The binder covers a patch on the nucleoside diphosphate kinase regulator from Cytophagales, where strands rich in nonpolar side chains are bordered by charged and polar loops.

Target sequence: MKKIVTIPDYERMMSRKYYALLKAKMPEIVEYFFLELNDAQLLDQTEISKDVVTMNSKVLLKELKRRRKLEVMITYPEEANDQERKVSVFSPIGTALLGRTVGDHVSWKIQGGQAEFEILDITYQPEAVGDFDL

Starting binder, a 75-residue minibinder: GSEEVRRLQAKIERAIAEGADLAAFEALRAEVRAQLAASQARGDPPLTILSYEYQVDQLSDIIAEKRKELGLPPQ

Predicted starting complex, target first:
């Protein structure tokens, strides 16, 4: 499935490609993410569905193995903070979630294995409330 | 938090590469379980707790495989 990405998010992520690859602990995941972006469906901020994970979205997830819920916000790396549940878009979880839709199943590599989640809801999406300057 | 998870993962990967025995993997699982309990008690971020849980699962699978190879009963 193609990712769905806003044009501003696409441009900002592409401008950070070199930095993301330089800092990546698993650069192959980041390389694949940028290949996905090159093939993504690009939409204006005013046209994207409220059900799509965009930059700075808060995403409610259900982990499938233990069925527990967690919420994360997708951010750029300089704003990432585990205690605030802010994950870098270039992390395994961020690359898996960005551009996916409510109801999708996503998976990413964590320490100890491959974690699988369902996207239950997007509890805040900037585009849905007109926050286009993020 | 996530630094300790990475340290433990490196220990697990090293034990696998070196062909460690059943007792070594049982000791590693006990270590990860202790860190999981401490992490839960601290209220660490959910992704950190999840990582420890997945490490316990990884080690449990390895232990089960080695028990089978040794002719020991499943747990």
């Amino acid at each position: 499935m193609k990712k769905i990405v806003t044009i501003p998010d696409y441009e900002r992520m592409m401008s950070r490609k070199y930095y993301a690859l330089l800092k990546a602990k698993m650069p192959e995941i980041v390389e694949y993410f940028f290949l996905e972006l090159n093939d993504a469906q690009l939409l204006d901020q005013t046209e994207i569905s409220k059900d799509v994970v965009t930059m700075n979205s808060k995403v409610l997830l259900k982990e499938l193995k233990r069925r527990r819920k967690l919420e994360v916000m997708i951010t750029y790396p300089e704003e990432a903070n585990d205690q605030e549940r802010k994950v870098s878009v270039f992390s395994p979880i961020g690359t898996a979630l960005l551009g996916r839709t409510v109801g999708d199943h996503v998976s990413w590599k964590i320490q100890g294995g491959q974690a699988e989640f369902e996207i239950l809801d997007i509890t805040y999406q900037p585009e849905a409330v007109g926050d286009f300057d993020l | 938090g996530s630094e300790e998870v990475r340290r433990l993962q490196a220990k697990i990967e090293r034990a696998i590469a070196e062909g460690a025995d059943l007792a070594a993997f049982e000791a590693l699982r006990a270590e990860v379980r202790a860190q999981l309990a401490a992490s839960q008690a601290r209220g660490d971020p959910p992704l950190t707790i999840l990582s420890y849980e997945y490490q316990v699962d990884q080690l449990s699978d390895i232990i089960a495989e080695k028990r089978k190879e040794l002719g020991l009963p499943p747990q």

All structures and binding effects here come from computation, not experiment. Changes always name binder residues, and the partners they touch belong to the target.

## Two prolines

Binder P45 rests on target D82 and Q83, and P46 on R85. Are P45R and P46Q expected to increase affinity?

No; a decrease is expected, so the starting design stays. R45 forms a salt bridge with D82 but leaves Q83, and Q46 shifts to target L70. The prolines' rigidity may help shape the entry to helix 3.

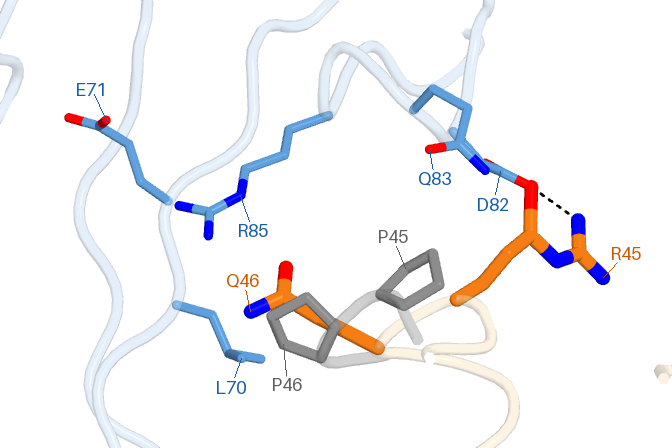
P45R and P46Q near target L70, D82, Q83 and R85, with old side chains gray, new ones orange and target residues blue. The close-ups each come from a single predicted structure, whose polar contacts are dashed; the text goes by what most predictions agree on, which may be fewer bonds.

## Polar side chains

Binder R6 lies against target K25, E53 pairs with R66 and R68, and Q55 touches Q111. What happens with R6K, E53D and Q55R?

Predicted binding falls sharply. K6 still puts positive charge near K25, D53 keeps both salt bridges, and R55 only grazes Q111. Binder V5 and Q9 lose contacts with the target's Q111–G112 loop, suggesting a looser fit there.

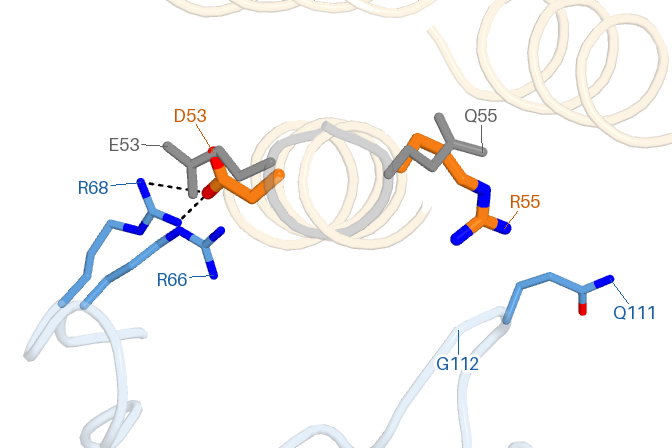
E53D and Q55R beside target R66, R68, Q111 and G112.

## Charges on helix 1

Binder R6 sits by the similarly charged target K25, while K11 has no lasting contact. Do R6E and K11R improve, impair or maintain binding?

They likely improve it, and both enter the best design so far. E6 forms a salt bridge with K25, while R11 stays clear of the target. Turning repulsion into attraction is the probable reason, though neither change is tested alone.

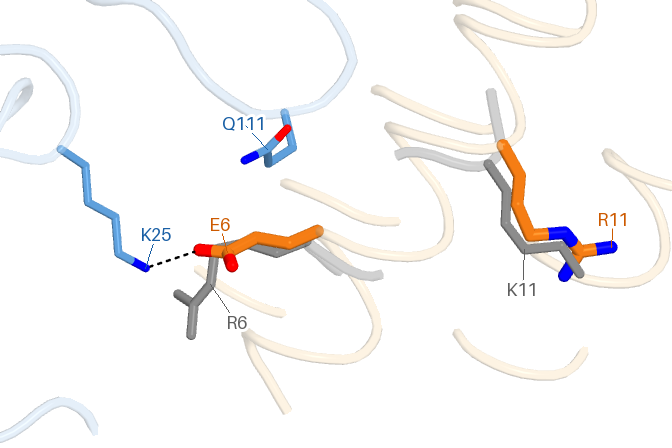
R6E and K11R, shown with target K25 and Q111.

## Positions 9, 51 and 53

Binder Q9 hydrogen-bonds to the target's G112 backbone, S51 touches I110, and E53 pairs with R68. Are Q9L, S51L and E53K expected to increase affinity?

No; a large decrease is expected, and the binder cannot be placed reliably. Leucine's side chain cannot hydrogen-bond, and K53 would bring positive charge toward target R66 and R68. Either could contribute.

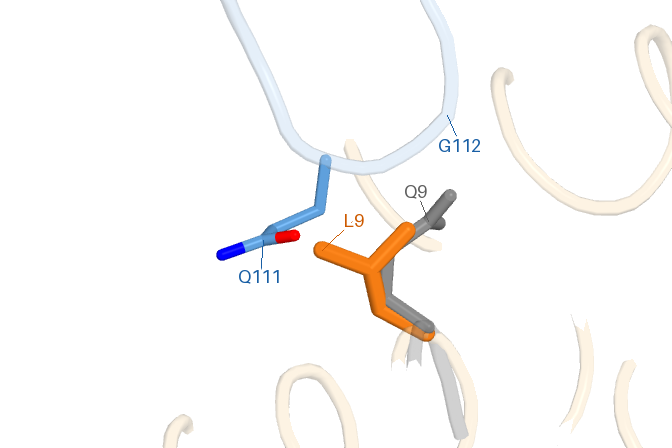
Q9L near target Q111 and G112, with the variant laid onto the earlier pose.

## A ring at 47

Binder L47 touches target I93, while the binder's own L70 has no regular partner. What happens with L47F and L70Q?

Predicted binding stays about level, and neither change is kept. F47 reaches a nonpolar pocket of target L70, V72, I93 and W108, and Q70 remains off the interface. The added contacts do not explain the flat result.

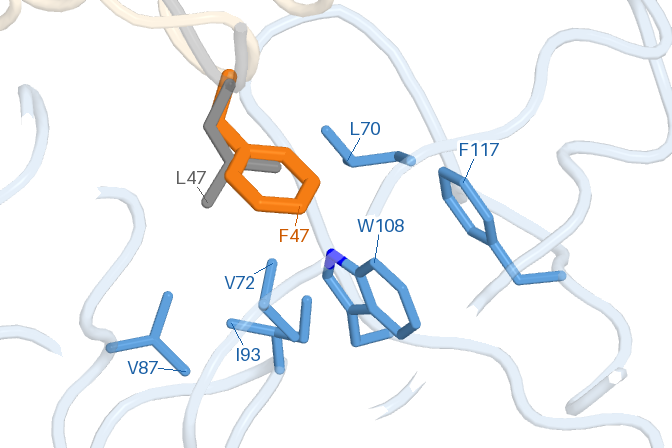
L47F among target L70, V72, I93 and W108.

## Positions 9 and 57

Binder Q9 meets target Q111 and G112, and D57 forms salt bridges with K65 and R66. Do Q9E and D57F improve, impair or maintain binding?

They likely maintain it, so the best design so far stands. The binder docks differently, however: E9 pairs with R66, and F57 lies on target L70, V72, D82, R85 and V87. This says little about either change in the original pose.

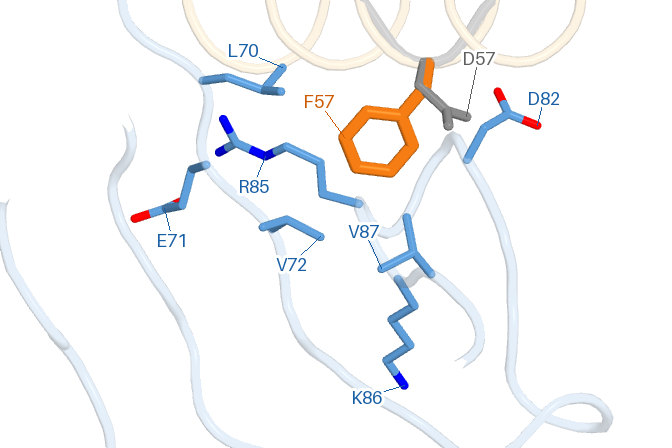
D57F near target L70, V72, D82, R85 and V87, with the old binder laid onto the new pose.

## Nonpolar side chains

Binder V5 touches target Q111, L47 touches I93, and L50 meets I110 and F117. Are V5A, L47F and L50I expected to increase affinity?

Yes, an increase is expected, and all three join the best design so far. A5 keeps Q111, I50 lies against R68 and I110, and F47 contacts target L70, V72, I93, W108 and F117. Binder G43 also gains a backbone hydrogen bond to Q83. Since L47F brought no gain earlier, the ring and its branched neighbor may fit best together.

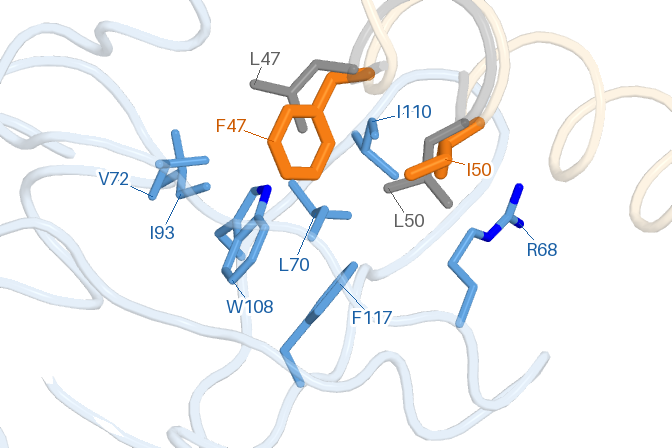
L47F and L50I with target R68, L70, V72, I93, W108, I110 and F117.

## Positions 54 and 57

Binder Y54 hydrogen-bonds to target E63 and nestles among K65, I110, G112 and A115; D57 pairs with K65 and R66. What happens with Y54R and D57Y?

Predicted binding drops steeply, with no dependable placement. Losing a fitted ring and replacing an acid with a neutral residue, while adding positive charge near K65, plausibly undermines this site.

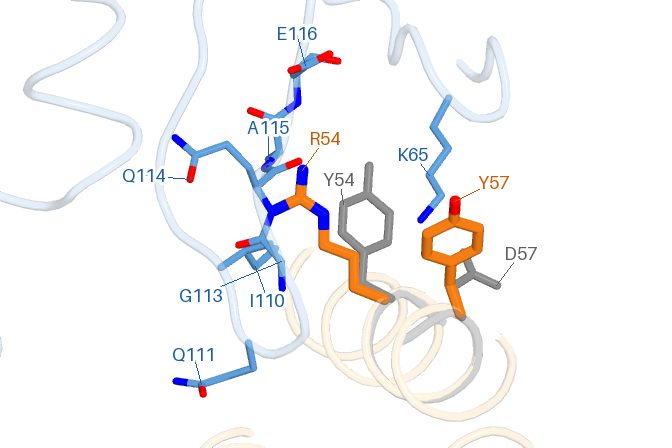
Y54R and D57Y near target K65, I110 and A115, with the variant laid onto the earlier pose.

## Positions 40, 50 and 58

Binder Q40 has no stable contact, I50 meets target R68 and I110, and Q58 rests on G112. Do Q40K, I50L and Q58F improve, impair or maintain binding?

They likely impair it. K40 stays away, L50 trades R68 for F117, and F58 scarcely reaches G112. Binder E53 also loses its salt bridge with R66, which may account for some of the decline.

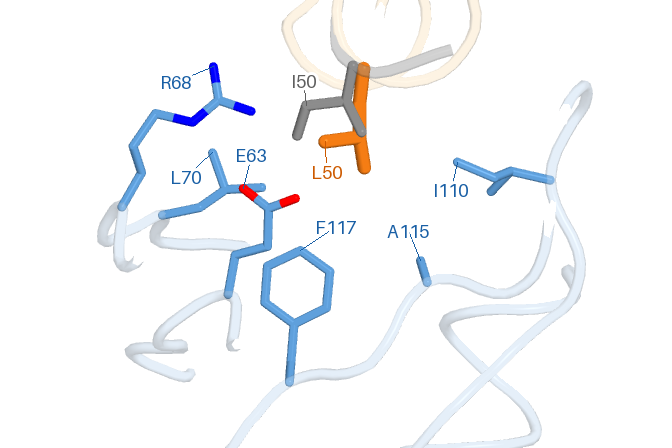
I50L among target R68, I110 and F117.

## The middle of helix 3

Binder S51 touches target Q111, Y54 bonds to E63 and lies on I110, and Q55 meets Q111 and G112. Are S51H, Y54N and Q55L expected to increase affinity?

No; a large decrease is expected, and the pose becomes uncertain. Asparagine is probably too short to fill tyrosine's place, though the other changes may share responsibility.

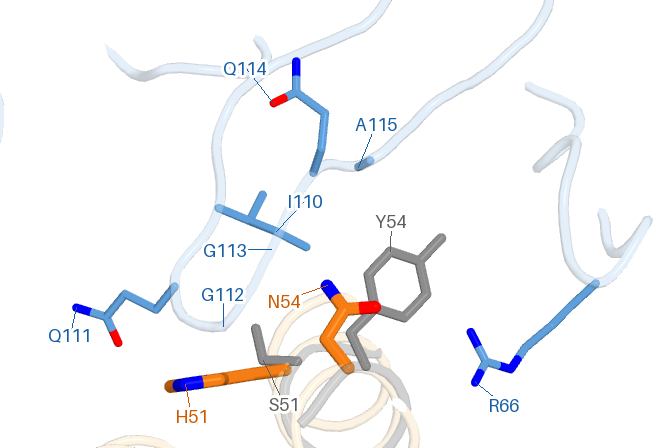
Y54N and S51H near target I110, Q111, G112 and A115, with the variant laid onto the earlier pose.

## A hydroxyl at 47

Binder Q9 bonds to the target's G112 backbone, and F47 occupies the nonpolar pocket. What happens with Q9R and F47Y?

Predicted binding weakens greatly. Y47 leaves the pocket to touch V87 and hydrogen-bond with D82, perhaps because its hydroxyl needs a polar partner. R9 bonds to Q111 instead of G112, and binder E6 loses its salt bridge with K25.

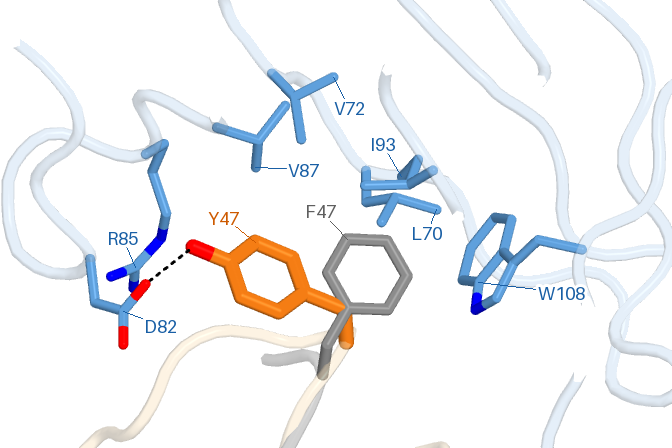
F47Y with target L70, V72, D82, V87, I93 and W108.

## An acid at 47

Binder Q9 meets target Q111 and G112, F47 sits in the pocket, and I50 touches R68 and I110. Do Q9R, F47E and I50L improve, impair or maintain binding?

They likely impair it severely, leaving no trustworthy pose. Burying a charge among nonpolar side chains is costly, so F47E is a suspect, but both accompanying changes also appear in other designs predicted to be weaker.

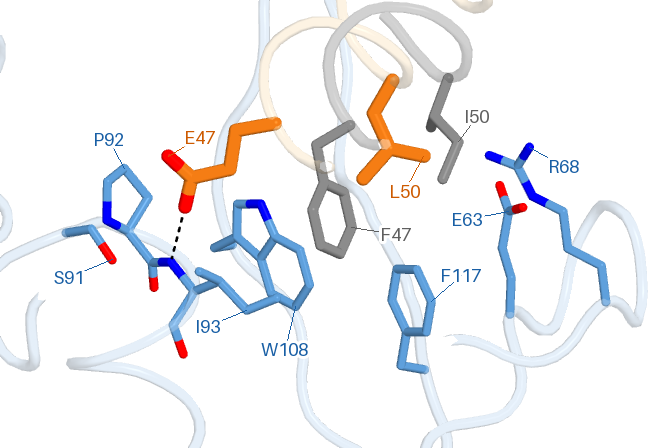
F47E and I50L near target R68, I93, W108 and F117.

## Positions 45 and 51

Binder P45 lies on target D82 and Q83, and S51 on Q111. Are P45G and S51I expected to increase affinity?

No; a decrease is expected. G45 only brushes those partners, while I51 adds I110. Binder F47 and T48 gain backbone bonds to D82, but F47 loses W108 and F117. A more flexible loop or the bulkier I51 may shift the ring.

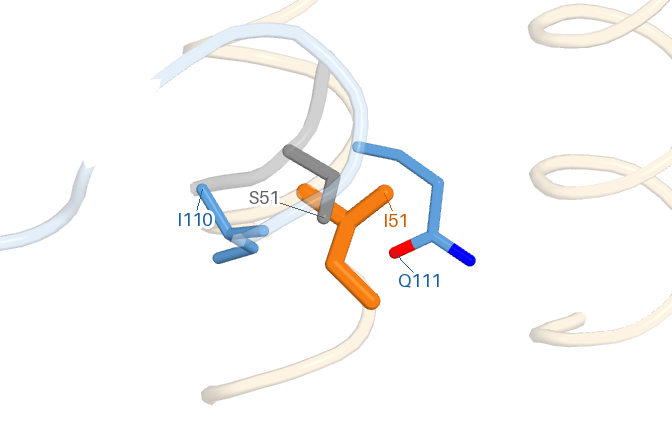
S51I beside target I110 and Q111.

## Positions 50 and 64

Binder I50 contacts target R68 and I110, while A64 has no consistent partner. What happens with I50L and A64R?

Predicted binding decreases. R64 stays off the target, pointing toward I50L as the cause. L50 again takes up F117, while binder F47 loses that contact and E53 loses its salt bridge with R66. Isoleucine's shape may suit these neighbors better.

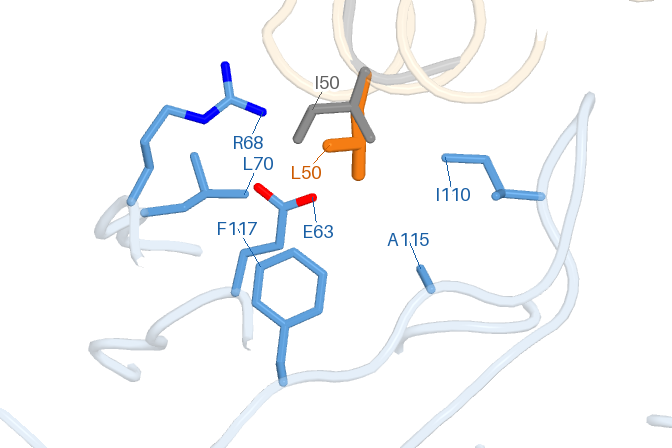
I50L beside target R68, L70, I110 and F117.

## Histidine at 54

Binder S51 touches target Q111, and Y54 spans E63, K65, I110, G112 and A115. Do S51A and Y54H improve, impair or maintain binding?

They likely impair it greatly. A51 touches I110 and Q111. H54 keeps I110 and G112 and bonds to the Q114 backbone, but loses E63, K65 and A115. The smaller ring probably cannot span this site.

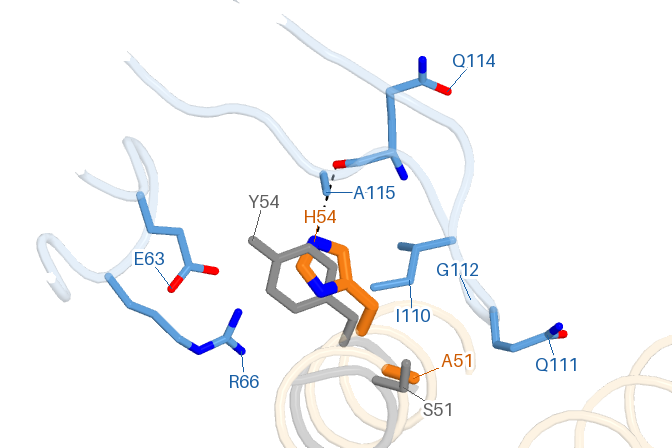
Y54H and S51A with target E63, I110, Q111, G112, Q114 and A115.

## Positions 45 and 53

Binder P45 rests on target D82 and Q83, and E53 pairs with R66 and R68. Are P45F and E53S expected to increase affinity?

No; a decrease is expected. F45 touches D82 and R85, binder G43 loses its bond to Q83, and S53 offers only a hydrogen bond to R68. Both the altered loop and the missing charge could matter.

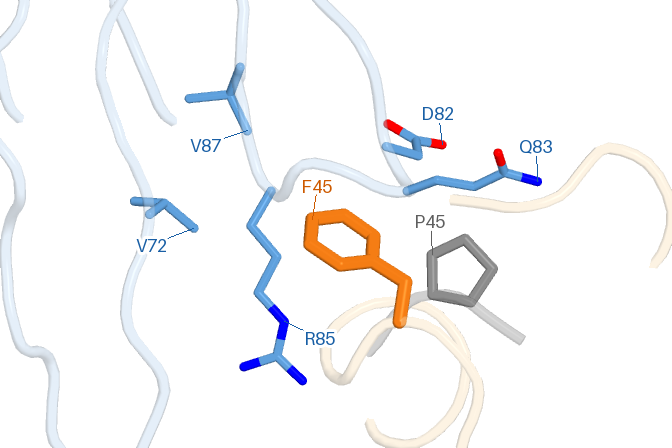
P45F near target D82, Q83 and R85.

## What this target wants

The best design overall carries V5A, R6E, K11R, L47F and L50I. It is predicted to bind far better than the start, with a confidently modelled interface.

Final binder: GSEEAERLQARIERAIAEGADLAAFEALRAEVRAQLAASQARGDPPFTIISYEYQVDQLSDIIAEKRKELGLPPQ

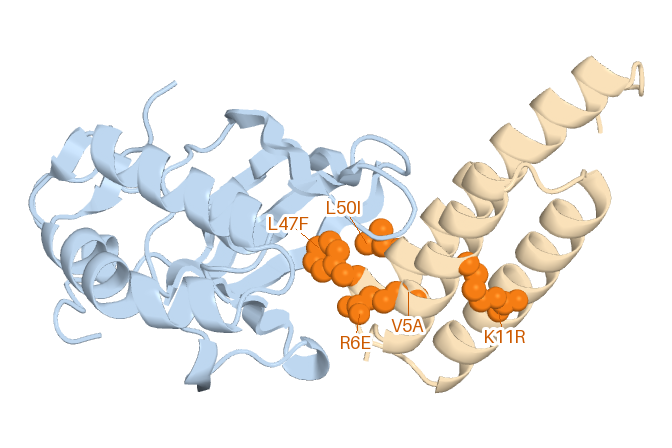
The final complex, with the target pale blue, the binder pale orange and changed side chains as orange spheres.

The predictions favor a nonpolar center on binder helix 3: phenylalanine at 47 in the pocket around target I93 and W108, isoleucine at 50 against I110, and tyrosine at 54 reaching E63. Around it, they favor acids facing the target's positive residues, with binder E6 near K25, E53 near R66 and R68, and D57 near K65 and R66. Binder P45 and P46 cover target D82, Q83 and R85, while Q9, S51, Q55 and Q58 line the Q111–G112 loop.

Most changes come in groups, so individual blame is uncertain. Still, the predictions argue against polar groups at binder position 47, leucine in place of I50, replacing P45 or Y54, and positive charge facing the target's lysines and arginines.